# Fitting a nanobody to a helical face of FliT

The chemical problem at this site is to cover exposed tryptophan, leucine and methionine side chains while accommodating the polar and charged groups around them. The target is the flagellar protein FliT from Burkholderiales, and the binder is a 118-residue nanobody. Every structure and outcome here is computed, with nothing measured in the lab.

Target sequence: MTHSTHPNVIDYYEQIASKSGEMLLAAKAGDWDMLCQKENESANLIEQLRALGEQPVLNDTDRKRRLQLLKKILADDAQIRELTEPWVKQLQSMLHSSQNSRRLGAAYS

Starting nanobody: QVQLVESGGGLVQAGGSLRLSCVVSGSTLSNVIVGWYRQAPGKQRELVAAIAPANLTVYVDSVKGRFTISKDNAKKTVYLQMNSLKPEDTADYFCNLQYPGDPENQVWGQGTQVTVSS

A model of the two together, with the target as the first chain:
């Protein structure tokens, strides 16, 4: 397969969607270190995409593919957020519970 | 069964540093929340810092910028790096382990004493 002489926006979306799938698989497996690694790789790809600047107009096929890939990325992200939400809530609860106990103890001492 | 063993406490001058270790046996660190708590004489136990999967962390305001929680999954160890120590940091420090979605099922260590002298 010959390499394009121009960066293809769709290739970036394909790679980002691939990373989002790997992130979701890692989250489902409870491999949170792998999730972090893939998240960093995805962030790098997103930054490269943004650095391309002004983009050529996509044909109908590429516009439809981009939309399909965006929907997949968003769906994967929503599932990952569901899997991690209990951690965030539990951490916040630990912090708030400790602070509330200190206030009550001081009020009664 | 899960057990937590703290170490690294001791006597240190104000402004000094200590690193506490919490070795976890009977579990991996990949799917648990580990916290460091402290209890000074006559006071209630309070959270200092906690680390969850995906490197999510929280800190109480009084230690932000001075303390860092971290983990080494291979060694099943959670660390608390304490820099710029103050006399008010003097306490028994306890490691705590919790499971996601199950905060009533907690495991505690025996504690390690930190004394900060002026």
């Amino acid at each position: 397969m010959t390499h394009s002489t121009h960066p293809n926006v769709i290739d970036y979306y394909e790679q980002i969607a691939s990373k989002s799938g790997e992130m979701l698989l890692a989250a489902k497996a409870g491999d949170w270190d792998m999730l972090c690694q893939k998240e960093n790789e995805s962030a790098n790809l997103i930054e490269q995409l943004r650095a391309l600047g002004e983009q050529p107009v996509l044909n109908d096929t590429d516009r439809k593919r981009r939309l399909q890939l965006l929907k997949k990325i968003l769906a994967d992200d929503a599932q990952i957020r569901e899997l991690t939400e209990p951690w965030v809530k539990q951490l916040q609860s630990m912090l708030h519970s400790s602070q509330n106990s200190r206030r009550l103890g001081a009020a009664y001492s | 069964q899960v057990q937590l063993v703290e170490s690294g406490g001791g006597l240190v001058q104000a402004g000094g540093s200590l690193r506490l270790s919490c070795v976890v046996s009977g579990s991996t660190l990949s799917n648990v929340i580990v916290g460091w708590y402290r209890q000074a004489p006559g006071k209630q136990r309070e959270l200092v810092a906690a680390i969850a999967p995906a490197n999510l962390t929280v800190y109480v305001d009084s230690v932000k910028g001075r303390f860092t929680i971290s983990k080494d999954n291979a060694k099943k160890t959670v660390y608390l790096q304490m820099n710029s120590l103050k006399p008010e940091d003097t306490a028994d420090y306890f490691c705590n382990l919790q499971y996601p979605g199950d905060p009533e099922n907690q495991v505690w260590g025996q504690g390690t004493q930190v004394t900060v002298s002026s």

Numbering is sequential along each chain and follows no antibody scheme. In the starting model, binder residues Ile33, Pro53 and Pro100 rest on the target's Trp87, while CDR3 hydrogen-bonds to its Gln90. Each design is built on and compared with the template, the best design so far, which changes only when a design improves on it.

## Design 1: N55T/V58M

N55T/V58M leaves the nanobody a weaker predicted binder. In the template's CDR2, Asn55 only grazes the target's Cys36, while Val58 lies against its Leu91. The variant cannot be placed reliably, so its contacts are unknown. A longer methionine might disturb the fit at Leu91, but either substitution could be responsible.

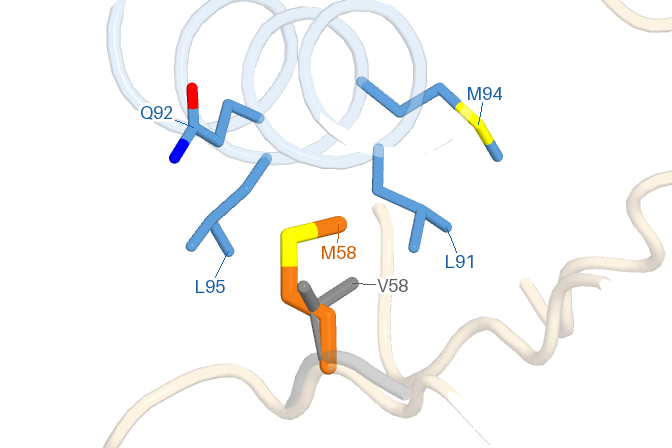
V58M, laid onto the template's pose near Leu91, Met94 and Leu95, with the old side chain gray, the new one orange and target residues blue. These views use one predicted model apiece and draw its polar contacts as dashes; the text follows the consensus of the predictions, so the two can differ.

## Design 2: P100F/P103T

For binding to the target, P100F/P103T is predicted to be beneficial. In CDR3, Pro100 contacts the target's Trp87, whereas Phe100 covers both Pro86 and Trp87. Position 103 skims the target's Gln90 before and after.

Elsewhere, binder Ile33, Ala52 and Leu56 gain packing on Leu91, Trp87 and Val88 respectively, while Asn31 loses its hydrogen bond to the target's Trp32. Broader nonpolar coverage plausibly explains the gain, though neither substitution is isolated. This becomes the template.

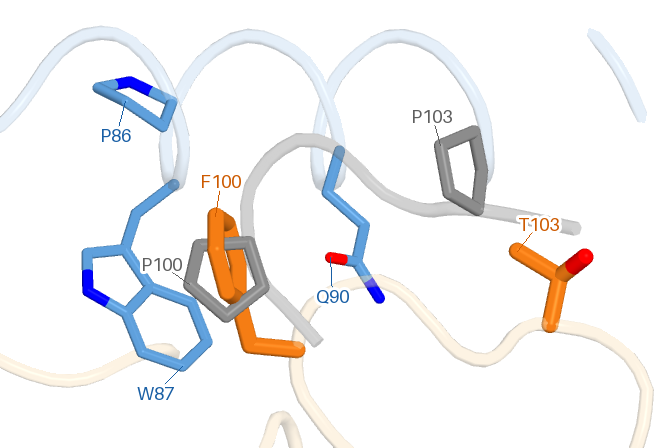
P100F/P103T beside the target's Pro86, Trp87 and Gln90.

## Design 3: N31F

For N31F, the model expects binding to fall. Asn31 of CDR1 lies against the target's Trp87, but Phe31 settles on the loop residue Gly30 instead. Glycine has no side chain to offer, so the larger ring probably finds too little surface to bury.

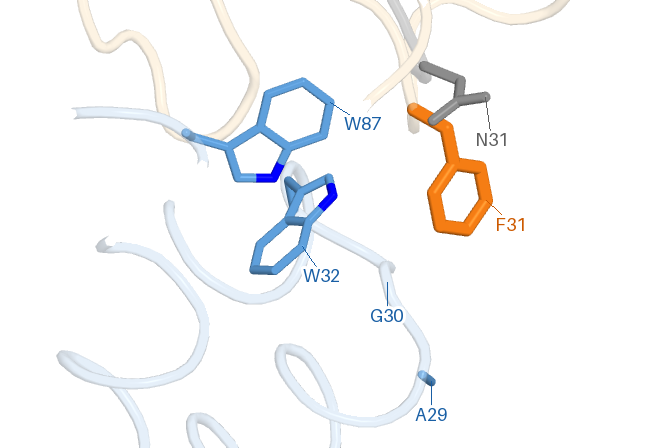
N31F with the target's Ala29, Gly30, Trp32 and Trp87.

## Design 4: A50Y/L56P

The A50Y/L56P mutant is expected to bind far less avidly than the template. In CDR2, Ala50 sits against the target's Met94, and Leu56 covers its Trp87 and Val88. No dependable pose emerges for the variant. Tyrosine may overfill the space occupied by a methyl group, while proline shortens a useful side chain and constrains the backbone.

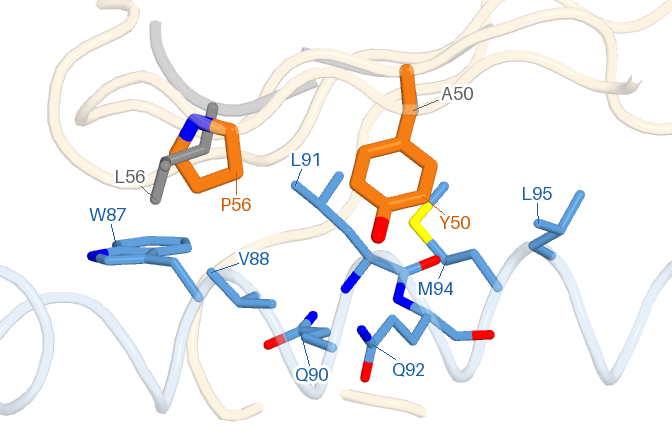
A50Y/L56P, laid onto the template's pose near the target's Trp87, Val88, Leu91 and Met94.

## Design 5: S30R

Set against the template, S30R roughly matches it in predicted binding. Ser30 of CDR1 brushes the target's Trp32, and Arg30 brushes its Asp33 without forming a salt bridge. Binder Asn31 also leaves Trp87, at no evident cost. Bringing opposite charges near each other is apparently not enough, and the template stands.

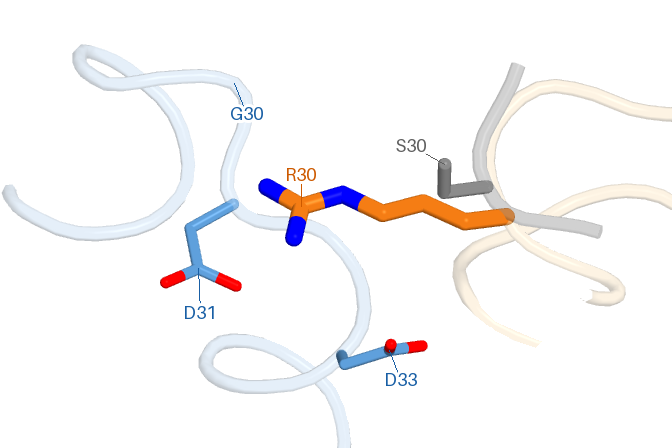
S30R near the target's Gly30, Asp31 and Asp33.

## Design 6: P53A/L56F

Predicted binding, given P53A/L56F, stays about level. In CDR2, Ala53 keeps the contacts that proline makes with the target's Trp32 and Trp87. Phe56 retains Val88 but exchanges Trp87 for Thr84, and binder Asn31 again loses Trp87. The substitutions seem to redistribute nonpolar contact without improving it.

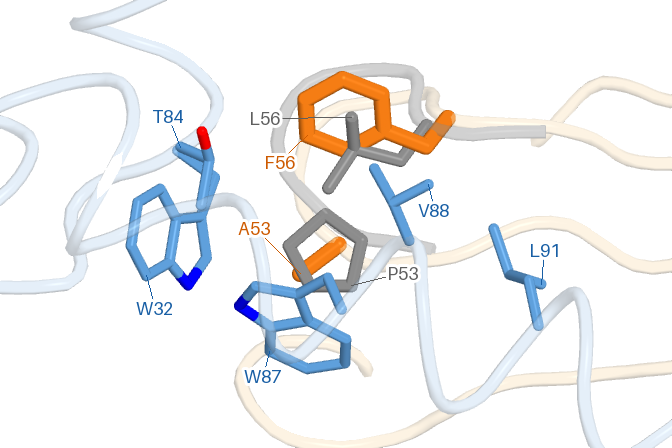
P53A/L56F among the target's Trp32, Thr84, Trp87 and Val88.

## Design 7: V32L/P53F/A54M

V32L/P53F/A54M leaves the nanobody about equally good in predicted binding. Position 32 of CDR1 stays at the fringe of the target's Trp87. Phe53 adds Leu35 and Thr84 to proline's tryptophan contacts, and Met54 packs against Leu35 and Cys36, which alanine only grazes.

Binder Phe100 gains the target's Trp32, while Asn31 loses Trp87. There is evidently room for larger residues, but the contacts do not explain why filling it brings no gain.

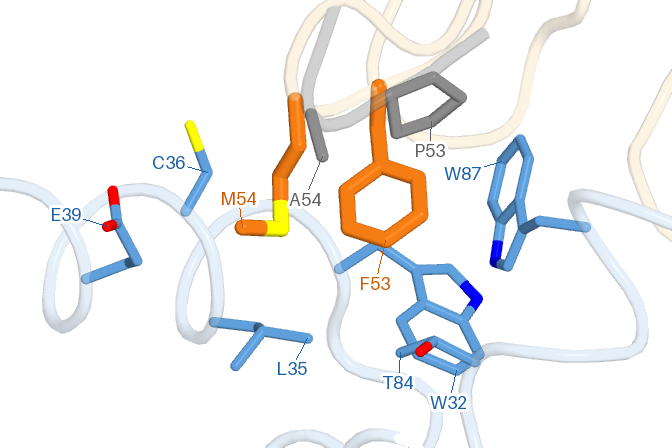
P53F/A54M, with the old binder laid onto the new pose, near the target's Trp32, Leu35, Cys36, Thr84 and Trp87.

## Design 8: V32A/A52P

For binding, V32A/A52P is predicted to be very harmful. Binder Val32 has only marginal contact with the target's Trp87, whereas Ala52 fits against Trp87 and Leu91. The variant's placement is uncertain. Proline could distort CDR2 at a close contact, or trimming valine could loosen the support for CDR1.

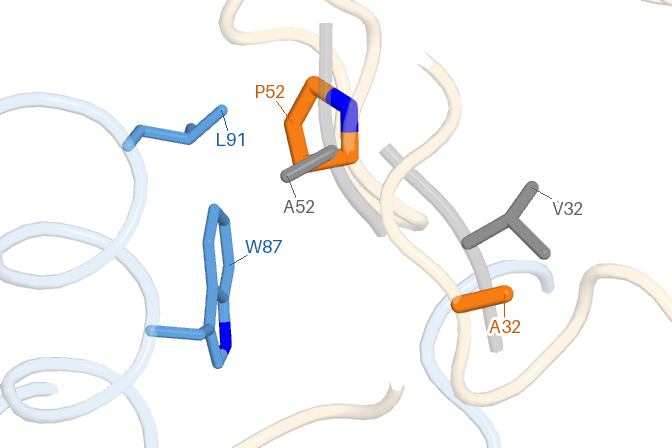
V32A/A52P near the target's Trp87 and Leu91.

## Design 9: F100L

For F100L, the model expects binding to rise. Leucine covers the target's Pro86 and Trp87 just as phenylalanine does, and binder Asn31 gives up Trp87. This CDR3 position therefore does not need an aromatic ring. Leucine may fit more comfortably, though the contacts show no clear reason for its advantage. This becomes the template.

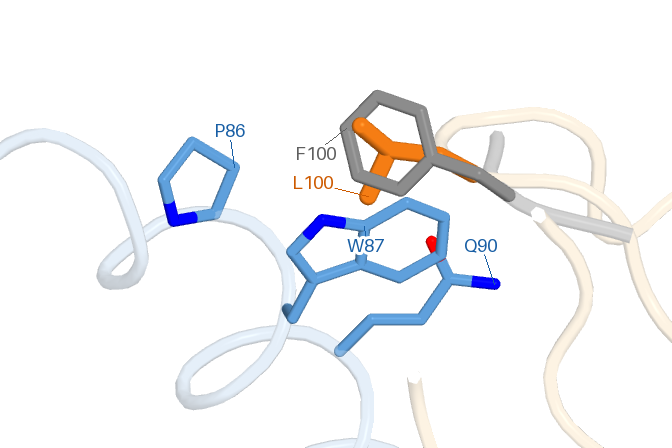
F100L beside the target's Pro86, Trp87 and Gln90.

## Design 10: A50L/L100I

The A50L/L100I mutant should, by prediction, bind much less avidly than the template. Binder Ala50 now lightly touches the target's Leu91 and Met94, while Leu100 covers its Pro86 and Trp87. The variant has no trustworthy pose. Both substitutions are nonpolar, so shape is the likelier problem: extra bulk at 50, or branching next to the backbone at 100.

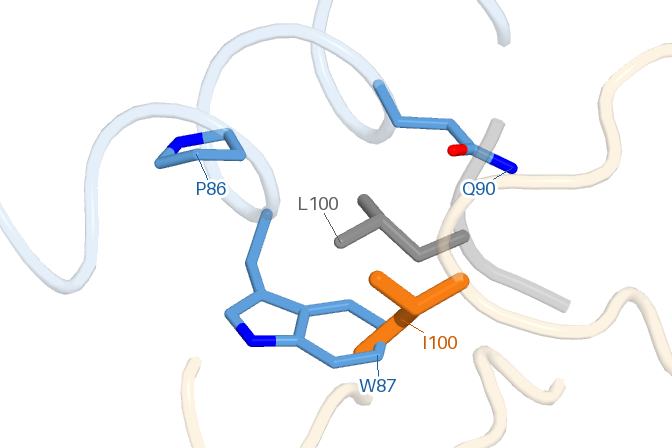
L100I, laid onto the template's pose beside the target's Pro86, Trp87 and Gln90.

## Design 11: A50K/Y99F/L100N

In predicted binding, A50K/Y99F/L100N underperforms the template by a wide margin. Its pose is again unresolved. Lysine would bring bulk and charge near the target's Leu91 and Met94, and asparagine would put a polar amide over its Pro86 and Trp87. Binder Tyr99 bonds to the target's Gln90 through the backbone, which phenylalanine could also do, making that substitution the least obvious suspect.

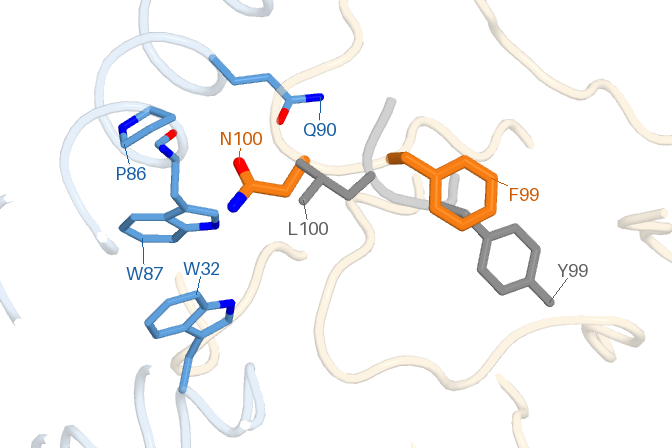
Y99F/L100N near the target's Trp32, Pro86, Trp87 and Gln90.

## Design 12: Y59F

With Y59F, computed binding is essentially unchanged. Both tyrosine and phenylalanine make only glancing contact with the target's Leu95 from this CDR2 position. The hydroxyl appears to contribute little, and the template keeps its tyrosine.

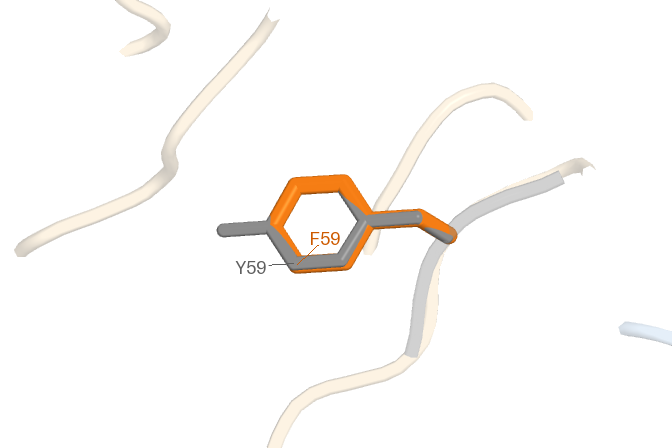
Y59F, with no target residue close enough to be drawn.

## Design 13: P53M/L56M/Q98W

P53M/L56M/Q98W leaves the nanobody a much weaker predicted binder. Met53 adds the target's Thr84 to the Trp32 and Trp87 contacts, and Met56 extends from Val88 to Trp87 and Leu91. In CDR3, Trp98 keeps Met94 but loses the hydrogen bond that glutamine makes to the target's Gln90. That loss is a plausible cause, although the methionines cannot be cleared.

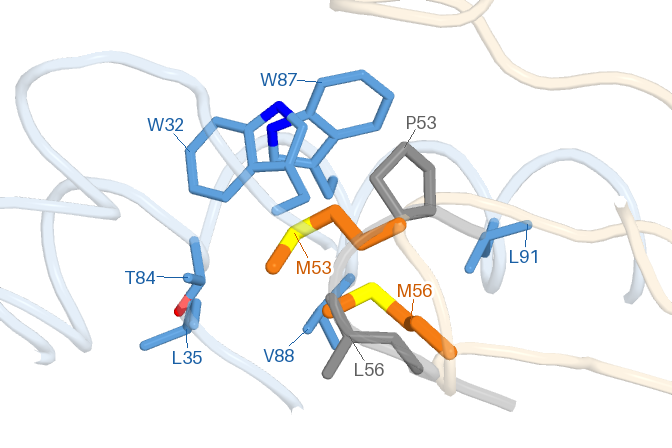
P53M/L56M among the target's Trp32, Thr84, Trp87, Val88 and Leu91.

## Design 14: P53T/Y59G

For binding, P53T/Y59G is computed to be harmful. Thr53 keeps the target's Trp32 but loses Trp87, while position 59 remains peripheral to Leu95. Binder Leu56 gains Leu91 and Thr103 gains Gln90, without offsetting the decline. Uncovering Trp87 may be costly, or glycine may weaken the strand that supports CDR2.

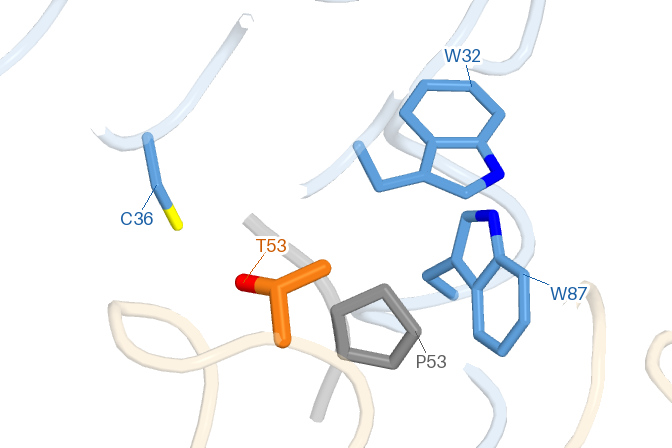
P53T near the target's Trp32, Cys36 and Trp87.

## Design 15: I51V/L100F

For I51V/L100F, the model expects binding to fall. Position 51 of CDR2 scarcely reaches the target's Leu91 with either side chain, and Phe100 keeps leucine's contacts with Pro86 and Trp87. The contacts offer no explanation, but the result agrees with leucine's advantage in design 9. Valine may also contribute.

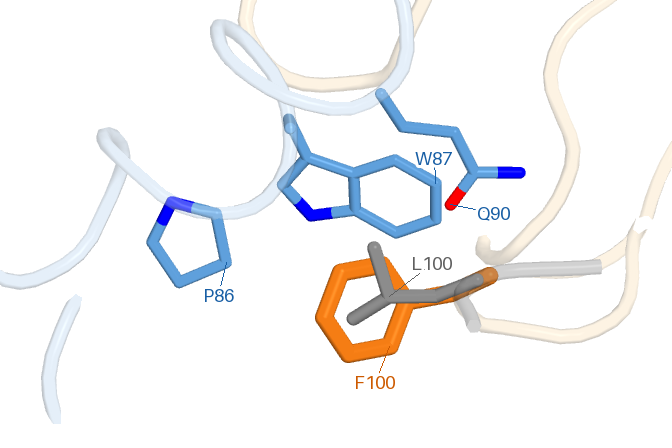
L100F beside the target's Pro86, Trp87 and Gln90.

## Design 16: S30R/P53W/L100F

The S30R/P53W/L100F mutant is expected to bind more avidly than the template. Where Ser30 grazes the target's Trp32, Arg30 hydrogen-bonds to the backbone of Ala29. Trp53 keeps Trp32 and Trp87 and adds Cys36 and Thr84, while Phe100 still covers Pro86 and Trp87.

Binder Asn55 gains a hydrogen bond to the target's Glu39, Thr103 settles against Gln90, and Ala52 loses Leu91. On earlier templates S30R is neutral and phenylalanine trails leucine, so the broad indole at 53 is a likely contributor. It is never tested alone, however, and the substitutions may cooperate. This becomes the template.

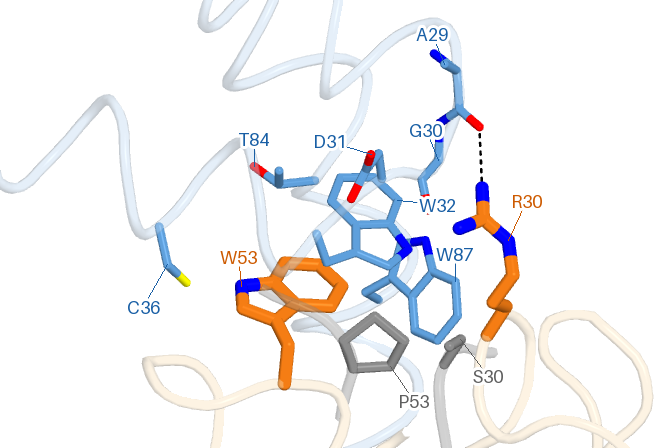
S30R/P53W with the target's Ala29, Trp32, Cys36, Thr84 and Trp87.

## What the predictions favor on FliT

Design 16 is the best overall and carries S30R/P53W/P100F/P103T relative to the start. Its predicted binding is far better than the starting nanobody's, though the modelled interface is only moderately confident.

Final nanobody: QVQLVESGGGLVQAGGSLRLSCVVSGSTLRNVIVGWYRQAPGKQRELVAAIAWANLTVYVDSVKGRFTISKDNAKKTVYLQMNSLKPEDTADYFCNLQYFGDTENQVWGQGTQVTVSS

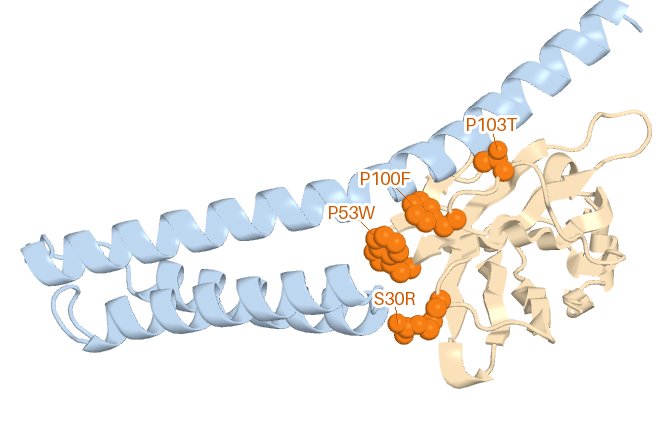
The final complex, with the target pale blue, the binder pale orange and side chains that differ from the start as orange spheres.

The predictions favor nonpolar cover centered on the target's Trp87, supplied by binder positions 33, 52, 53, 56 and 100. Tryptophan at 53 spans two helical segments, although bulk there does not guarantee a gain. Position 100 suits leucine or phenylalanine; leucine wins the direct comparison but is untested alongside Trp53. Binder Ile33, Tyr37, Leu47, Ala50 and Val58 cover the adjoining Leu91, Met94 and Leu95 stretch.

Polar partners border this patch. The target's Gln90 bonds with binder Gln98 and the CDR3 backbone. Binder Arg30, Asn55 and Asn73 bond to Ala29, Glu39 and Asp33 respectively, and framework Glu46 forms a salt bridge with the target's Arg102.

Phenylalanine at binder position 31 is disfavored on its own. The other cautions come from combined substitutions and are less certain: keep alanine at 50, avoid proline at 52 and 56, avoid glycine at 59 and polar residues over Trp87 at 53 and 100, and preserve the hydrogen bond from Gln98.